# Antibody mutations against a bacterial thioredoxin family protein

The target is a thioredoxin family protein from bacteria.

Target sequence: MNIKVFGACCSKCTMMYGYAEEIIKEQGLDATLDKVTDIKEQMKYGIMSLPALMVDEKVISSGRMLSKKDMEKAICKK

Starting antibody Fv, numbered sequentially along each chain: VH: QVQLVQSGAEVKKPGASVKVSCKASGYDFDVANINWVRQAPGQGLEWMGEIGIHDFAKLYDEKFQGRVTMTRDTSISTAYMELSRLRSDDTAVYYCARADLRIDFTMDYWGQGTTVTVSS VL: DIQMTQSPSFLSASVGDRVTITCRASQSIDSDLAWYQQKPEKAPKRLIYKASTLDSGVPSRFSGSGSGTEFTLTISSLQPEDFATYYCQQYFKTPYTFGQGTKLEIK

Co-folded model of the target and the binder:
Amino acid sequence: MNIKVFGACCSKCTMMYGYAEEIIKEQGLDATLDKVTDIKEQMKYGIMSLPALMVDEKVISSGRMLSKKDMEKAICKK
Amino acid sequence: QVQLVQSGAEVKKPGASVKVSCKASGYDFDVANINWVRQAPGQGLEWMGEIGIHDFAKLYDEKFQGRVTMTRDTSISTAYMELSRLRSDDTAVYYCARADLRIDFTMDYWGQGTTVTVSS
Amino acid sequence: DIQMTQSPSFLSASVGDRVTITCRASQSIDSDLAWYQQKPEKAPKRLIYKASTLDSGVPSRFSGSGSGTEFTLTISSLQPEDFATYYCQQYFKTPYTFGQGTKLEIK
């Protein structure tokens, strides 16, 4: 499982990245976690607003801060 | 000249499903998310969820998880919200609203509302 | 979830009055707060976003202030067309939540 959190400079992006770290640890997930700051990569996936969450090449949310609970559902629900 | 036009009022029996449409015009449908908000008679506003511009970008309030499906058809600039296993407390006006293009997730333009009545 | 509590729930005032409605968040939402006006049988209309930024076309008698957990909407000189229900809404993080509403009636 690959998890990408897009965004570098906002408090919301930092909080979502931290939520992803906690979820991986708490659920014992075999996952890689990337913090994506590159605008080229953002545009490659058609992401127009930050923060964004992507799981296994599927954009799950864009332009919003998810609660940890909502992130857990998106990451663990498949 | 942004406009969101919703489908007409619906009367349903408990256990049925309803699908409300929301046709957008006056902007590029592919750059903004659509939120769904409902309001029961005499009650406040309740956020149901949002559908984004990406195929898998859907988020539902937990209260509706498992009963709500949000979809979109970009070829006709139309978003849909389907609520299944209706109960009498699902009687409400259902609104679609565009996420503000300049900022996250506050809703700048709203549809006129669709009244859904669930009665036995 | 972030709870939004409005005060008062009901307000009666005269044309020309200054009216203040407050909204309290159960946790900090920075400035990610919007105010909506809703008239009977109509969709809500956004008045203010980012706590204090007026939407275009909104009369300047409307203003918003606050950050963190405490926010206010002020109408400096109430007009007959201002009777409505007013809602605050946080958009800091999901699920997005509204205050219970403040119904403003004219005496």

Every structure and every change in binding here is a computed prediction, not a measurement.

## 1. Light T94→H

The interface after light T94→H is predicted to be far less stable. In the parent, the best design so far, this CDR-L3 threonine hydrogen bonds with target S67 and D70, and its backbone pairs with that of target M65. The variant has no reliable bound structure, so we can only infer that a histidine ring fits poorly where a small hydroxyl group sat. The parent stays.

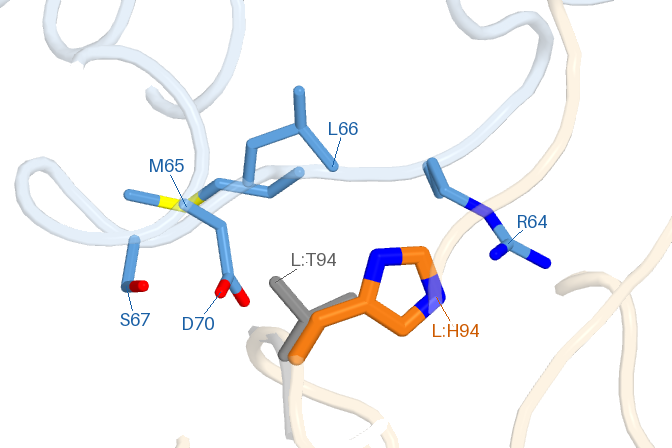
Light T94→H is overlaid on the parent's pose, with the old side chain gray, the new one orange, and target residues including M65, S67 and D70 blue. Each close-up shows one of several predicted models, with close polar atoms joined by dashes; a bond that most other predictions lack is treated as absent in the text.

## 2. Heavy N35→D + heavy E50→I + light F92→Y

Given these three mutations, the binder is expected to bind far worse. In the parent, heavy E50 forms a salt bridge with target R64, light F92 rests against target K12 and M65, and heavy N35 makes no consistent contact. The variant cannot be placed with confidence. Removing the arginine's acidic partner is a plausible cause, but the three effects cannot be separated. None is kept.

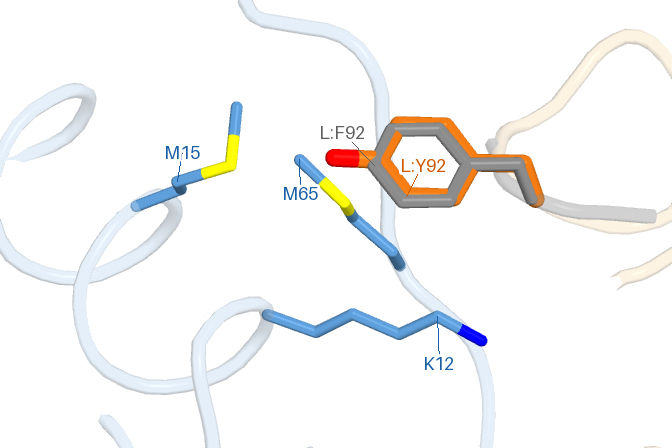
Light F92→Y is overlaid on the parent's pose beside target K12, M15 and M65.

## 3. Heavy V31→D

For heavy V31→D, predicted binding moves in neither direction. The valine, in CDR-H1, has no regular target partner, and the aspartate only grazes target M48. Elsewhere, the heavy L101 backbone gains a hydrogen bond to target S49 and light K93 meets target S67, while heavy A57 loses its backbone bond to target V59. These shifts may roughly cancel, and valine stays.

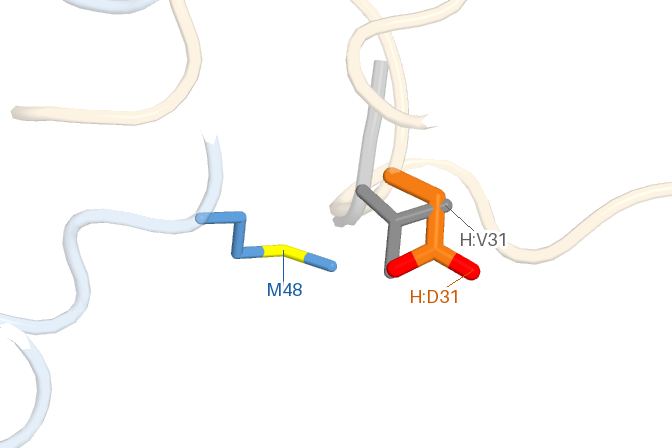
Heavy V31→D is shown with target M48.

## 4. Light T94→V

With light T94→V, the binder is predicted to hold the target far less tightly. Valine has nearly the shape of threonine, with a methyl group in place of the hydroxyl, so its side chain cannot hydrogen bond to target D70 or the backbone of target S67. No dependable complex emerges, but the comparison suggests that the hydroxyl itself matters, beyond simply fitting the space. The mutation is dropped.

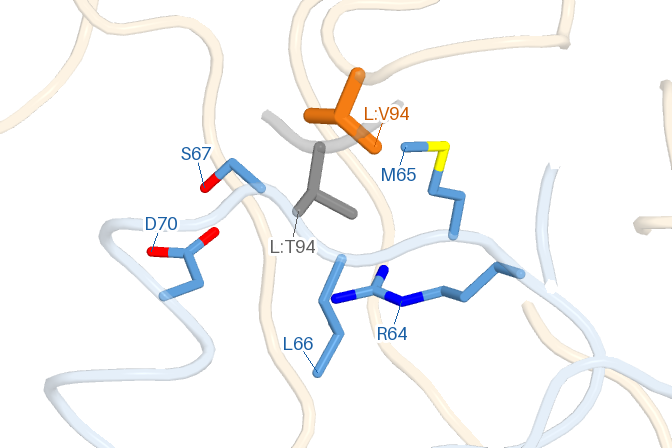
Light T94→V is shown with target R64 through S67 and D70.

## 5. Light D32→A

In the prediction, the light D32→A variant seems to bind far less strongly than the parent. This CDR-L1 aspartate forms a salt bridge with K12, on a target helix. Alanine has no charge to offer the lysine, which probably explains the loss, although the variant's own contacts are uncertain. Aspartate stays.

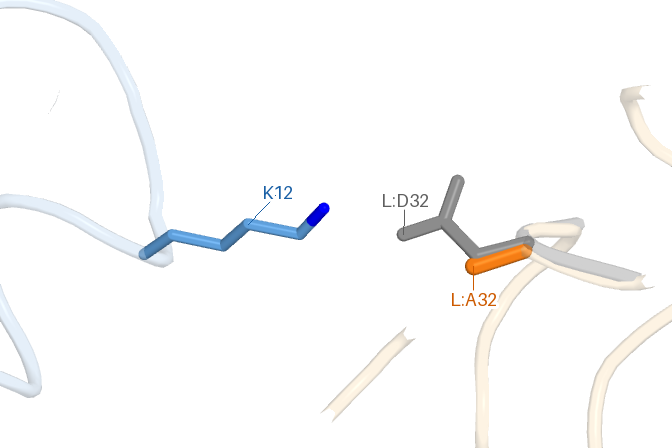
Light D32→A is overlaid on the parent's pose beside target K12.

## 6. Heavy F56→I

Heavy F56→I weakens predicted binding. The CDR-H2 phenylalanine lies against K58 on a target strand, a reminder that lysine offers a long hydrocarbon stem as well as a charge. Isoleucine is also hydrophobic, but it branches close to the backbone and may cover that stem less well. Without a trustworthy structure of the variant, this remains a guess. The parent is unchanged.

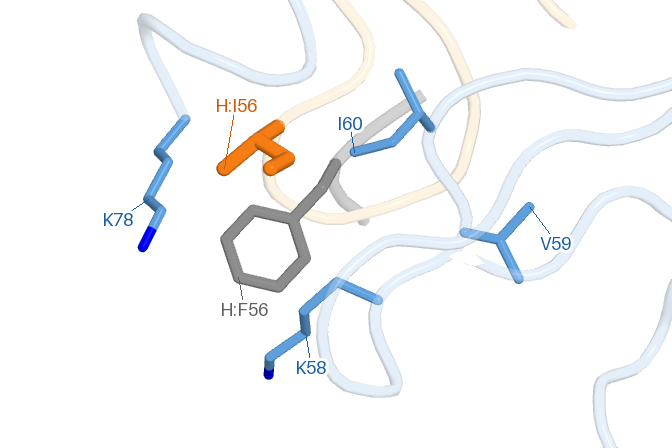
Heavy F56→I is shown with target K58, V59, I60 and K78.

## 7. Light T94→M

After light T94→M, the modelled interface is much less stable. Methionine is long and flexible and has no hydroxyl to reproduce the threonine's bonds to target S67 and D70, and no convincing binding arrangement is found. Histidine, valine and methionine differ widely in shape, so their shared lack of a hydroxyl is the simplest explanation. Threonine stays.

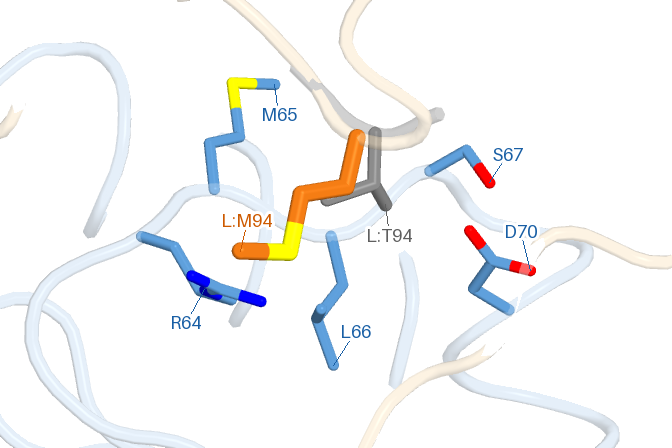
Light T94→M is overlaid on the parent's pose near target M65, S67 and D70.

## 8. Light K93→S

If the binder is given light K93→S, it is expected to bind better. The lysine leans on target M65, whereas serine hydrogen bonds to the backbone of target S67. A short polar side chain seems to suit this loop, where the target's main chain is within reach. The gain comes even though heavy A57 loses its backbone bond to target V59 and heavy F105 loses contact with target R64. This variant becomes the parent.

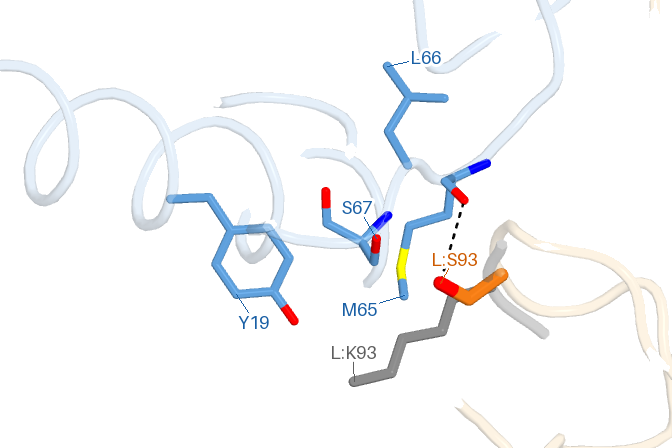
Light K93→S is shown with target Y19, M65, L66 and S67.

## 9. Heavy F105→T

For heavy F105→T, the direction of computed binding is upward. In the current parent, this CDR-H3 phenylalanine has no persistent target contact, while the threonine hydrogen bonds through its backbone to target R64. Heavy V31 also settles against target M48, and light Y96 against target R64. Since the new bond uses the main chain, the benefit may come from clearing away a bulky ring. The mutation is carried forward.

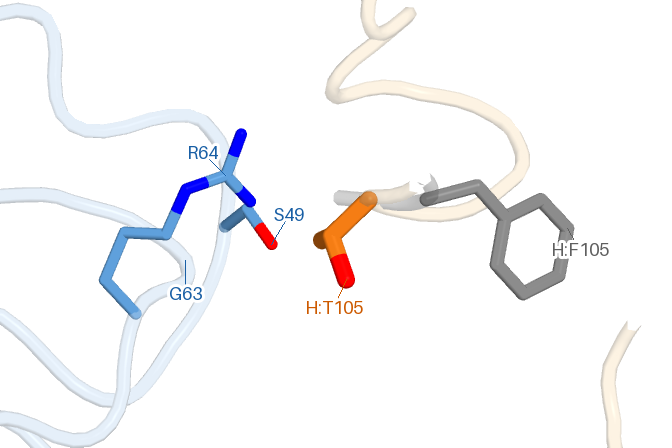
Heavy F105→T is shown with target S49, G63 and R64.

## 10. Heavy F56→L + light T94→S + light Y96→L

With these three mutations, the modelled binder appears to bind more tightly. Heavy L56 preserves the contact with target K58. Light S94 retains a hydroxyl and still engages target M65, L66, S67 and D70, though its own backbone no longer bonds to S67. Light L96 stays against target R64 without the tyrosine's hydrogen bond.

Elsewhere, heavy L101 gains contact with target S49, heavy E50 loses its packing against target R64 while keeping the salt bridge, and light S93 loses its bond to target S67. These contacts do not readily explain the gain. All three mutations pass into the parent.

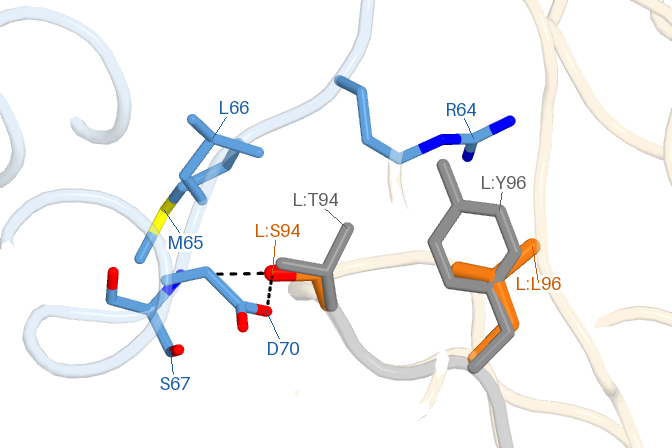
Light T94→S + light Y96→L are shown with target R64 through S67 and D70.

## 11. Light S94→T

The light S94→T variant is predicted to bind about as strongly as the parent. Both residues make the same contacts with target M65, L66, S67 and D70. Heavy E50 regains its packing against target R64, while heavy L59 parts from target D70. Either small hydroxyl residue appears to serve, so the gain in trial 10 probably comes from one or both leucines. Serine stays.

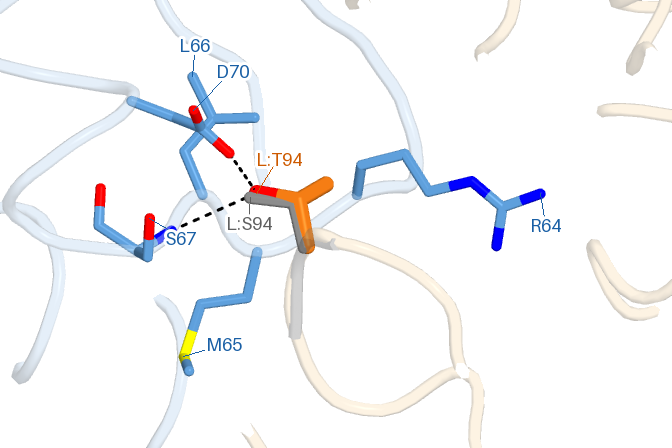
Light S94→T is shown with target R64 through S67 and D70.

## 12. Heavy L101→S + light F92→E + light S94→D

Together, these mutations greatly weaken predicted binding. In the parent, heavy L101 touches target S49, light F92 covers target K12 and M65, and light S94 hydrogen bonds to target D70. The variant's position on the target is uncertain. Aspartate at light 94 would face another negative charge, and the other two mutations remove hydrophobic surface, so any of them could contribute. All are dropped.

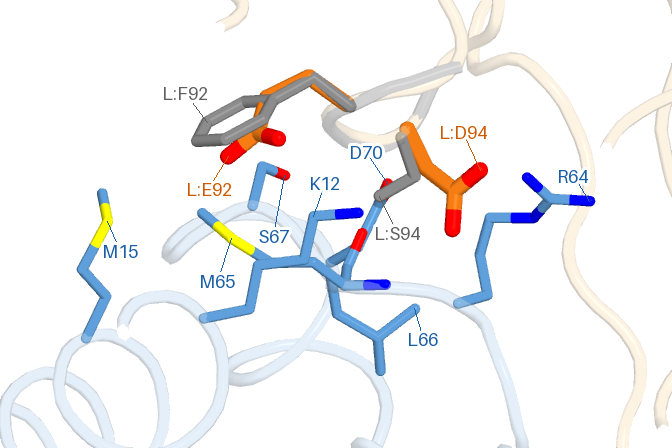
Light S94→D + light F92→E are overlaid on the parent's pose near target K12, M65, S67 and D70.

## 13. Heavy H54→I

The interface after heavy H54→I is computed to be far less stable. The CDR-H2 histidine hydrogen bonds to the backbone of target Y45 and touches target V59. Isoleucine lies against target G46, I47 and V59, but cannot supply that bond.

Its neighbours shift too: heavy D55 meets target K58 and bonds to the V59 backbone, and heavy A57 reaches target I60, while heavy L56 and L101 lose target K58 and S49, respectively. The new contacts apparently fail to make up for the lost ones. Histidine stays.

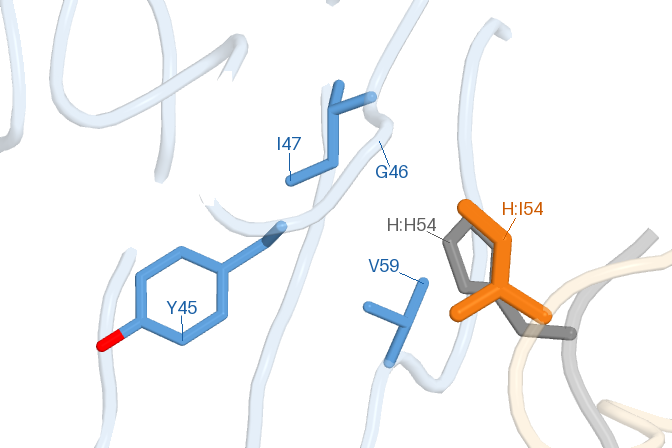
Heavy H54→I is shown with target Y45, G46, I47 and V59.

## 14. Heavy H54→S + light D32→Y + light S94→T

If the binder receives this set, it is expected to bind much worse. Heavy S54 lacks the bond to target Y45 and only brushes target V59. Light Y32 rests on target K12 but forms no salt bridge. Light T94 keeps the hydrogen bonds but loses target L66, and heavy L59 loses target D70. Since light S94→T alone is neutral, suspicion falls on the other two mutations. The parent stands.

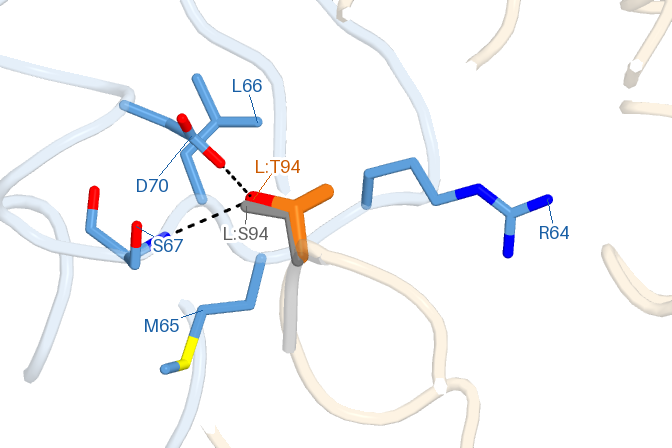
Light S94→T is shown near target M65, L66, S67 and D70.

## 15. Heavy N33→H + heavy L56→I + heavy T105→Q

For this combination, predicted binding moves downward. Heavy 33 only skims target S62 with either side chain. Heavy I56 contacts target K58 and I60. Heavy Q105 keeps the backbone bond to target R64 but gives up target G63, which heavy L101 now touches instead of target S49. Isoleucine at heavy 56 echoes trial 6, and glutamine restores some bulk removed in trial 9, but neither is isolated here. None is kept.

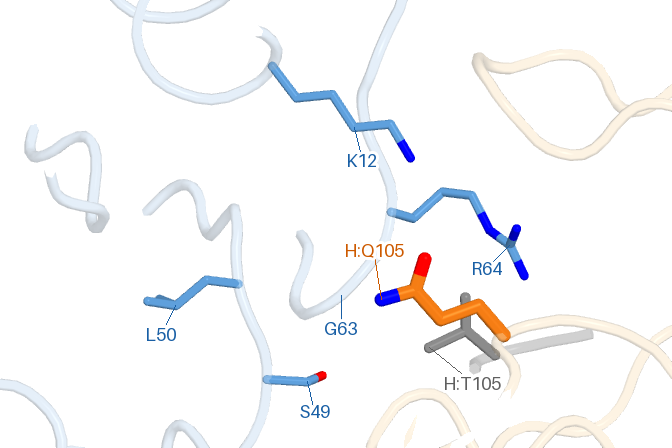
Heavy T105→Q is shown with target residues including S49, G63 and R64.

## 16. Heavy N35→K

With heavy N35→K, the binder is predicted to bind far less tightly. The CDR-H1 asparagine makes only a glancing contact with target R64, and the variant yields no reliable complex. Lysine would bring a long, positive side chain near that arginine, plausibly repelling it or competing for heavy E50. Even a position with little direct contact can be constrained by its surroundings. Asparagine stays.

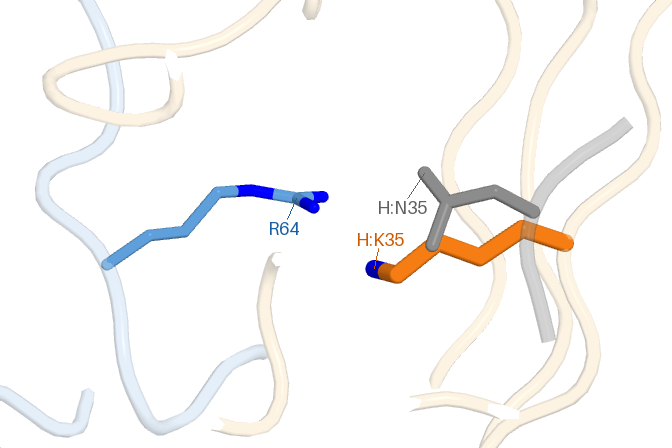
Heavy N35→K is shown with target R64.

## What this target wants from a binder

The best design is the variant from trial 10, predicted to bind far better than the start and with a confidently modelled interface. It carries heavy F56→L + heavy F105→T + light K93→S + light T94→S + light Y96→L.

Its sequence: VH: QVQLVQSGAEVKKPGASVKVSCKASGYDFDVANINWVRQAPGQGLEWMGEIGIHDLAKLYDEKFQGRVTMTRDTSISTAYMELSRLRSDDTAVYYCARADLRIDTTMDYWGQGTTVTVSS VL: DIQMTQSPSFLSASVGDRVTITCRASQSIDSDLAWYQQKPEKAPKRLIYKASTLDSGVPSRFSGSGSGTEFTLTISSLQPEDFATYYCQQYFSSPLTFGQGTKLEIK

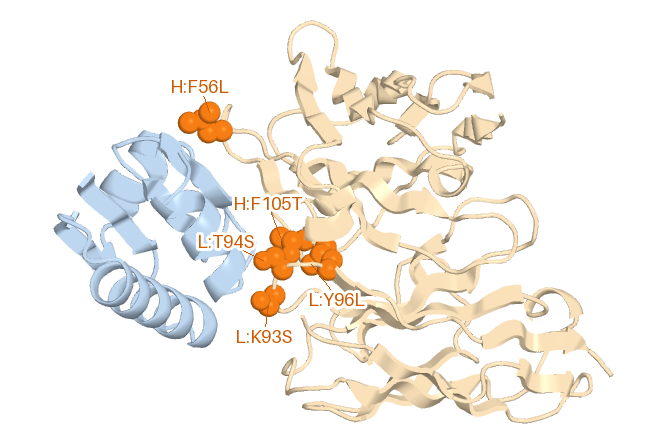
The whole final complex has the target in pale blue and the binder in pale orange, with side chains that differ from the start as orange spheres.

The predictions favor a binder that meets the target loop from G63 to S67 with small polar residues. Light 94 calls for serine or threonine, whose hydroxyl can bond with target S67 and D70. Serine is preferred to lysine at light 93, and threonine to phenylalanine at heavy 105.

Around that loop, the favored design pairs acids with the target's bases: light D32 with K12, heavy E50 with R64, and heavy E62 with K69, though only the first is tested alone. It keeps histidine at heavy 54 to reach the target backbone. Hydrophobic contact comes from light F92 on target K12 and M65, light L96 on target R64, and heavy L56 on target K58.

The predictions argue against removing the hydroxyl at light 94 or the charge at light 32, against isoleucine at heavy 54 or 56, and against placing a positive side chain at heavy 35, beside target R64.